A phenylalanine on a helix of the UPF0102 protein F2814_03425, from Actinomycetota, lay at the centre of the site addressed by a 64-residue minibinder. Around it were aliphatic side chains, another aromatic ring and a rim of polar and charged groups. All structures here were computed, and every statement about binding is a prediction from a modelled interface, not a measurement.

Target sequence: MPTVKKNNKVLGAFGEEVIVKELISKNFEIIERNWRIREGEIDIIALSPDGFFSFVEVKTRSSLAFGHPFEAITPVKAQRLQRLALAWLATHKCLGCDYRIDIAAVLIDSSGGFSTEYRVGVL

Starting binder: QKQNELVPRSYAIMLLRVMYKEFFGEPMSQKEQDKYFKDYKGKEITPEEKEKIFMVAWKRFKAQ

A model of the two together, with the target as the first chain:
């Protein structure tokens, strides 16, 4: 179970659903979710109305459990996501297609709501 | 906070209610809430108990 989030599996699934709904509301088409290969996984793969692919990593946290703001993705992790994105593009015969690597954060607050933050083109 | 720190039961309930409302567009009833929390009456639960409760609830949410 090296890639499974032990105590946050359901929160992670919820956060992905929230981001998927947000992308659909912006006219993205959801192409694939939770695409996994030996080297890692991509949470959401979506096609923008402008014709580029967004490869999205979703991070979900609850504020009460940790009380911390969301952390920025590290350059090492961003580069790993890029390698996974290129693998997906190659598998789908779309090397050379326009794409970007995006990070989404979902924070569930103690007031019974949640907020999102979406960072485009983190590379 | 340590990863194995006890979780307030009320906080776990709040999280599940947030997820339910987003999924169904309406507040979770007390009857529905009780299905998931009836077997634990303490003020705190373990992270493992929380994830077990959430997995059962999430499976039922997705099945509807």
């Amino acid at each position: 179970m090296p890639t499974v989030k032990k105590n946050n599996k359901v929160l992670g699934a919820f956060g992905e659903e929230v981001i998927v709904k947000e992308l659909i509301s912006k006219n993205f088409e959801i192409i694939e979710r939770n695409w996994r290969i030996r080297e890692g996984e991509i949470d959401i793969i979506a096609l923008s109305p402008d014709g580029f692919f967004s490869f999205v990593e979703v991070k979900t946290r609850s504020s009460l459990a940790f009380g911390h703001p969301f952390e920025a993705i590290t350059p090492v992790k961003a580069q790993r996501l890029q390698r996974l994105a290129l693998a997906w593009l190659a598998t789908h015969k779309c090397l050379g297609c326009d794409y970007r690597i995006d990070i989404a954060a979902v924070l569930i607050d103690s007031s019974g709501g949640f907020s999102t933050e979406y960072r485009v083109g983190v590379l | 906070q340590k990863q194995n720190e006890l979780v307030p039961r009320s906080y776990a309930i709040m999280l599940l209610r947030v997820m339910y409302k987003e999924f169904f567009g309406e507040p979770m009833s007390q009857k529905e809430q009780d299905k998931y929390f009836k077997d634990y009456k303490g003020k705190e639960i373990t992270p493992e108990e929380k994830e077990k409760i959430f997995m059962v609830a999430w499976k039922r949410f997705k099945a509807q």

The binder's first helix laid Met19 and Glu22 against that central target residue, Phe14, and Leu15 and Val18 against target Ile108. Its third helix ran from the target's Asn7 loop across Val10 to Glu17. Each step altered the working design, meaning the best variant up to that point.

The first step, E22F, was predicted to strengthen binding greatly. Binder Glu22 had formed a salt bridge with target Lys21, but had also held its charge beside the rings of Phe14 and Phe114. Phenylalanine gave up the polar bonds to Lys21, stayed in contact with those target residues and reached Glu17 and Val18 as well. A ring probably suited this largely nonpolar recess better than a carboxylate, which is costly to remove from water. The substitution was kept.

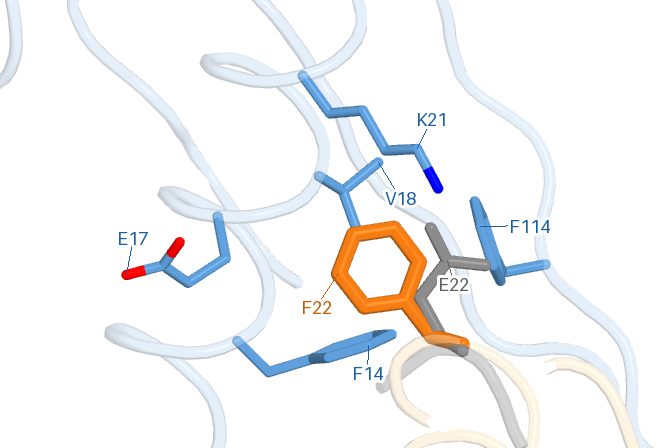
E22F, with the old side chain in gray, the new one in orange, and target Phe14, Glu17, Val18, Lys21 and Phe114 in blue. Throughout, dashed lines are the polar contacts of just the one model drawn; the description keeps to bonds found in a majority of the models.

M19R, a turn back along the same helix, was strongly disfavored by the calculation. Methionine had rested on target Val10 and Phe14, whereas the arginine variant could not be placed reliably on the target. Forcing a charged group onto that hydrophobic surface was the likely difficulty, and Met19 stayed.

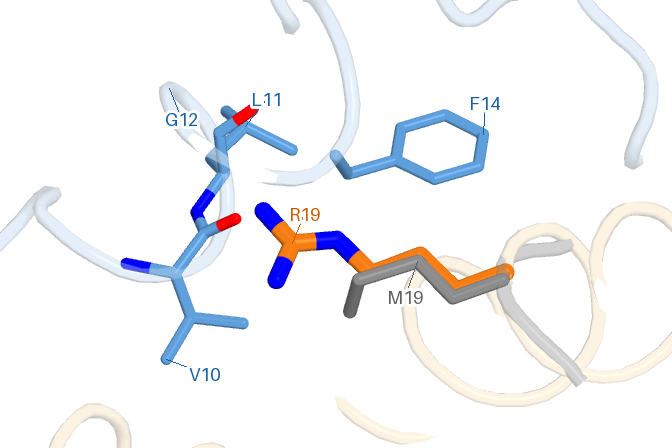
M19R overlaid on the earlier pose, with target Val10, Leu11, Gly12 and Phe14.

With P8L, predicted affinity was much lower. Pro8, in a binder strand, had touched target Leu64, and no dependable complex emerged with leucine. Both side chains are nonpolar, so this contact did not explain the loss; proline's restraint on the backbone may have mattered.

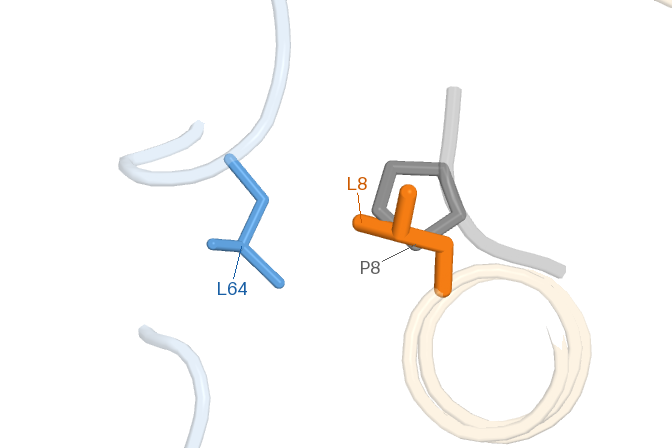
P8L beside target Leu64.

The next step combined Q1D, Y11E, M14K and M19K, and scored far below the working design. Binder Gln1 had no regular partner, but Tyr11 had hydrogen-bonded to target Ser62 and Ser63 and leaned on Leu64. Binder Met14 had covered target Ile108 and Gly112, and Met19 had covered Val10 and Phe14. The variant had no well-defined binding mode, plausibly because charges now lined the first helix's packing face, although no single substitution could be blamed.

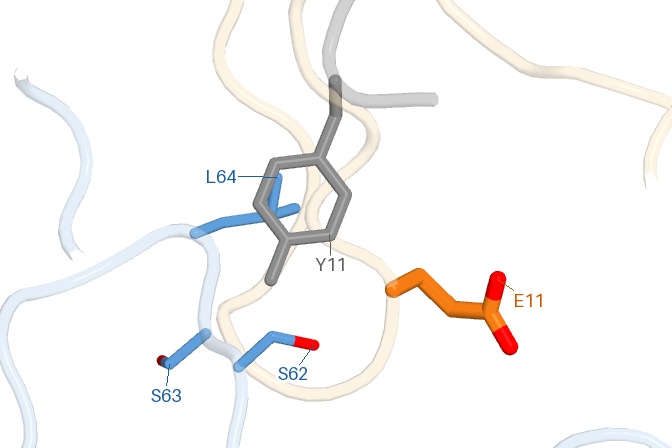
Y11E overlaid on the earlier pose, with target Ser62, Ser63 and Leu64.

After E51F, in the third helix, the modelled interface deteriorated sharply. Binder Glu51 had hydrogen-bonded to the backbone of target Lys9 and Val10, where a loop enters a helix. The first turn of a helix exposes amide groups that a carboxylate can cap. A phenyl ring cannot do the same, which may explain why the variant's placement became uncertain.

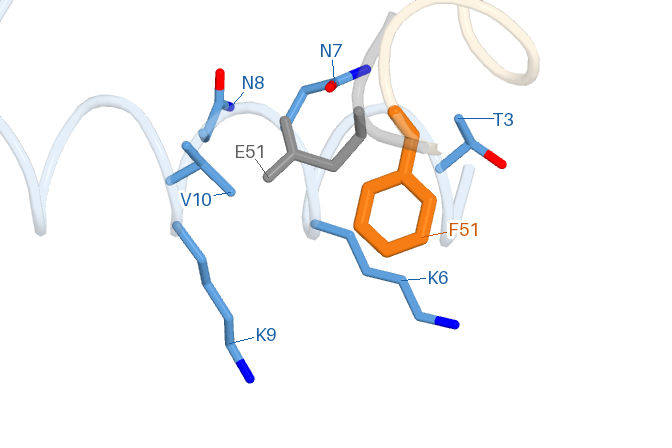
E51F near the target stretch from Lys6 to Val10.

F61Y was favored by the calculation. Binder Phe61, late in the third helix, had made no lasting contact, while tyrosine lay against target Glu17 and hydrogen-bonded to it. The added hydroxyl apparently gave this acidic rim residue a partner without sacrificing the ring. Elsewhere, binder Val18, Met19 and Phe23 gained contacts with target Phe114, Leu11 and Phe14, respectively, while binder Tyr11 lost target Ser63 and Met14 lost Gly112. Tyr61 joined the working design.

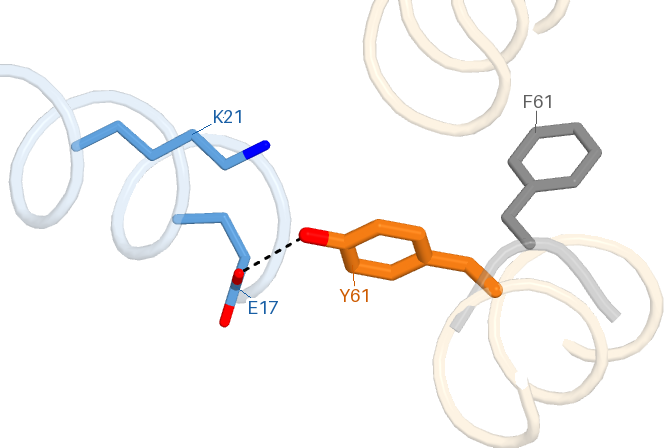
F61Y with target Glu17 and Lys21.

E48G was predicted to weaken binding. Both glutamate and glycine only grazed target Asn7, so the contacts offered no explanation. Glycine may have loosened the start of the binder's third helix, and it was not adopted at this step.

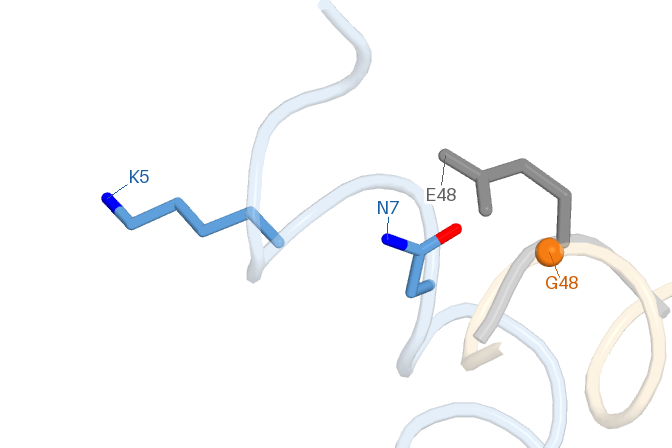
E48G near target Lys5 and Asn7.

The charge reversal E51K gave a far lower predicted affinity. Glutamate had nestled against target Asn7, Asn8 and Lys9 while bonding to the adjoining backbone; with lysine, no convincing complex was obtained. An ammonium group cannot accept hydrogen bonds from amides. Together with E51F, this suggested that the position needed an acceptor.

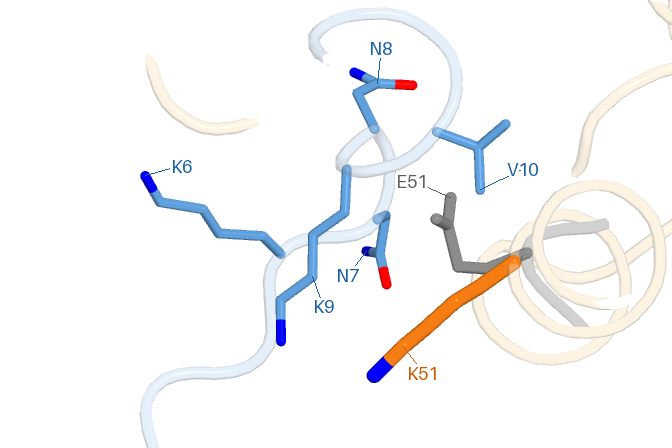
E51K overlaid on the earlier pose, with target Lys6 through Val10.

E26S, P47A, E48G and M55E together scored about level with the working design and were set aside. Binder loop position 26 remained away from the target, Ala47 preserved proline's contact with target Asn7, and Gly48 lost a faint one. Glu55 merely brushed target Val10, where methionine had packed. Either these changes were individually mild in this setting or their effects cancelled.

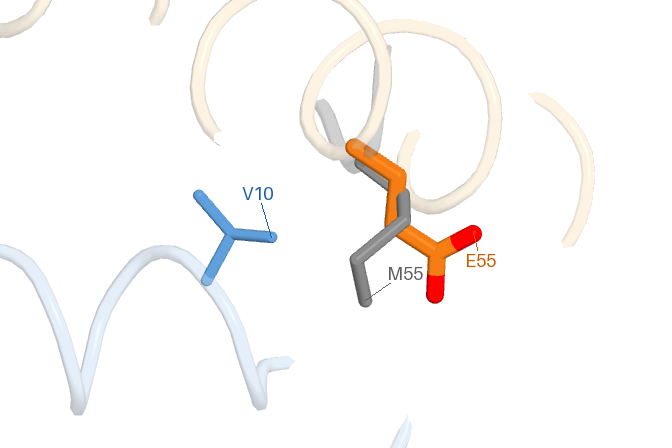
M55E beside target Val10.

Q1D alone left predicted affinity essentially unchanged. Neither side chain engaged the target consistently from the binder's amino-terminal loop, so the new charge seemed to have nothing to act on. The working design stayed as it was.

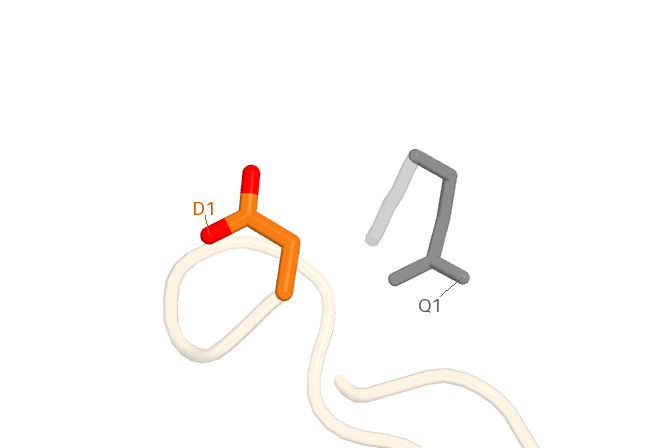
Q1D, with the old binder overlaid on the new pose and no target residue near enough to draw.

When Q1D, K2N, P47A and E48G were made together, the modelled interface improved. Binder Asp1 now lay against target Lys5, and Asn2 lightly touched target Asn7, with which Ala47 stayed in contact and Gly48 did not. Binder Met14 gained target Leu64, while Tyr11 lost its hydrogen bond to target Ser62. Adding an acid and removing a lysine may have eased the terminus toward the target's lysine-rich loop. K2N was never tested alone, however, so the credit belonged to the set. All four were carried forward, including the glycine that had been disfavored by itself.

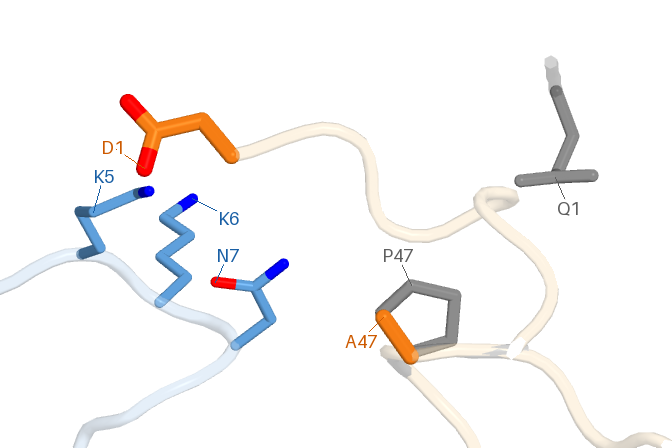
Q1D and P47A, with the old binder overlaid on the new pose, near target Lys5, Lys6 and Asn7.

Q3E was neither favored nor disfavored by the calculation. Glutamate, like glutamine, only skimmed target Lys6 and Asn7, perhaps too loosely for another negative charge to count. Binder Tyr11 regained its bond to target Ser62 as Met14 lost touch with target Leu64. Gln3 was retained.

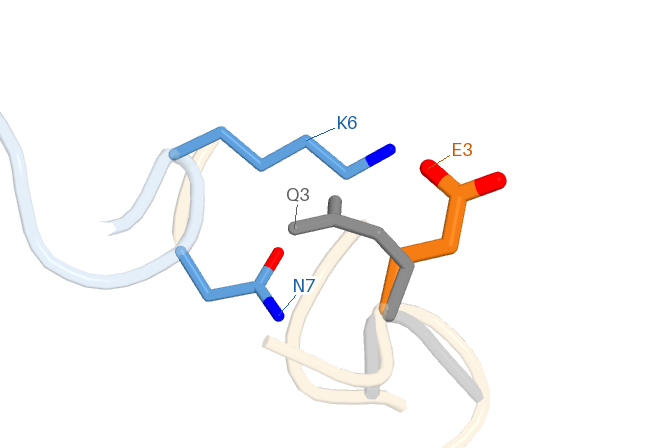
Q3E beside target Lys6 and Asn7.

M14Y, in the first helix, made little difference to predicted binding. Methionine had bridged target Leu64 and Ile108. Tyrosine kept Leu64 but exchanged Ile108 for Asp109, Ser110 and Gly112, hydrogen-bonding to the target backbone at Asp109 and Gly112; binder Asn2 also gained a backbone bond to target Asn7. The new bonds may only have repaid the displaced water and lost nonpolar packing. Met14 remained.

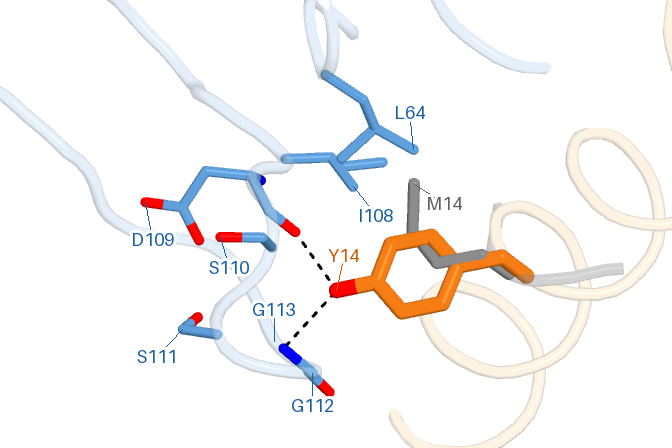
M14Y with target Leu64 and the stretch from Ile108 to Gly113.

The combination of M19W, K50I, F54L and K62R was predicted to weaken binding severely, and its bound arrangement was unresolved. Binder Met19 had fitted among target Val10, Leu11 and Phe14, where tryptophan may have been too bulky. Isoleucine could not reproduce a side-chain bond from binder Lys50 to the backbone of target Asn7, and leucine removed the ring that Phe54 had laid on target Val10. Arginine preserved a positive charge that had sat near target Arg33. These possible costs could not be separated.

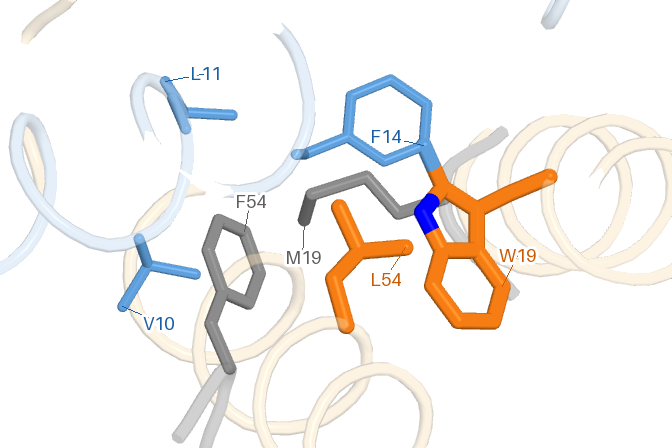
M19W and F54L with target Val10, Leu11 and Phe14.

A step comprising D1E, V18Y, F22M and M55V scored far below the working design and gave no trustworthy pose. Binder Val18 had sat close against target Ile108, Gly112, Gly113 and Phe114, probably leaving little room for tyrosine, and F22M took the ring out of the neighbouring recess. Binder Asp1 and Met55 had touched target Lys5 and Val10, respectively. Disrupted central packing was a reasonable, though unisolated, cause.

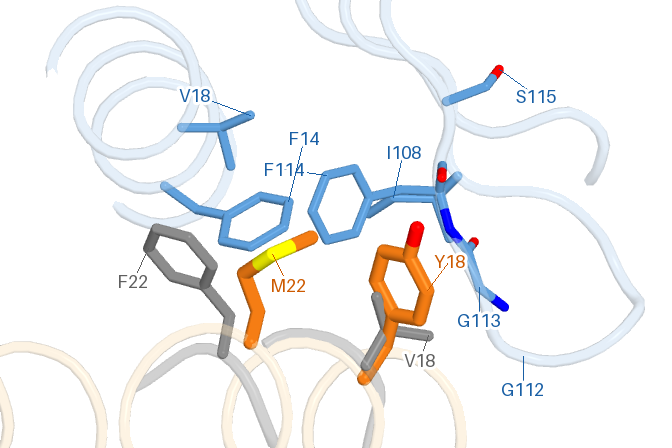
F22M and V18Y overlaid on the earlier pose, with target Phe14, Val18, Ile108 and Gly112 through Ser115.

With F23P, the modelled interface deteriorated greatly. Binder Phe23 had rested against target Phe14, and the proline variant found no reliable position. Proline removes both the aromatic ring and a backbone hydrogen-bond donor, so it may also have distorted the first helix beside Phe22. It was not kept.

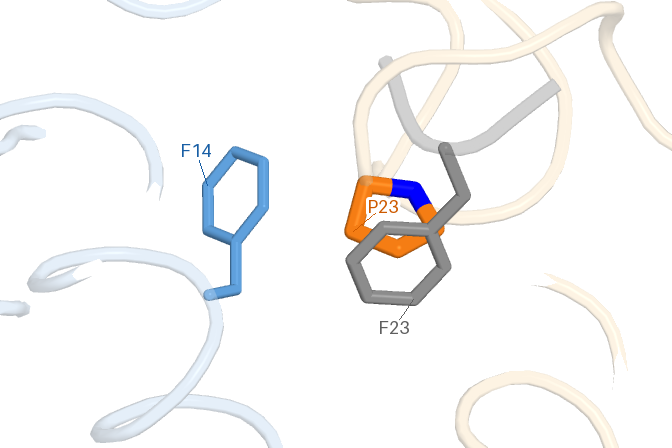
F23P overlaid on the earlier pose, beside target Phe14.

The best design overall carried Q1D, K2N, E22F, P47A, E48G and F61Y. Its interface was modelled with confidence, and its predicted affinity was far higher than that of the starting binder.

Final binder: DNQNELVPRSYAIMLLRVMYKFFFGEPMSQKEQDKYFKDYKGKEITAGEKEKIFMVAWKRYKAQ

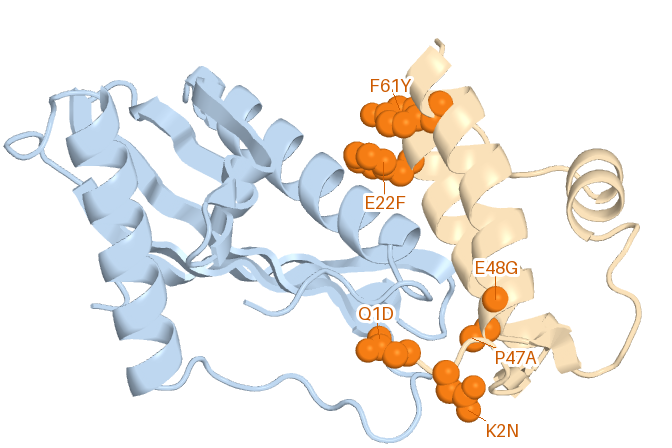
The final complex, with the target in pale blue, the binder in pale orange and side chains that differ from the start as orange spheres.

For this target, the predictions favored a nonpolar centre: binder Phe22 against target Phe14 and Phe114, supported by compact Val18, flexible Met19 and aromatic Phe23. Binder Tyr11, Met14 and Leu15 extended that face over target Leu64 and Ile108, while Phe54, Met55 and Trp58 covered target Val10. At the rim, the predictions favored specific polar partners, namely a carboxylate at binder position 51 for the backbone of target Lys9 and Val10, and a tyrosine at 61 for target Glu17. A more acidic amino terminus helped only within a combination, and binder positions 3 and 14 each tolerated an alternative. The changes to avoid were a positive charge at binder position 19, loss of the acceptor at 51, leucine in place of Pro8, proline at 23, and combinations that brought charge or extra bulk into the packed centre.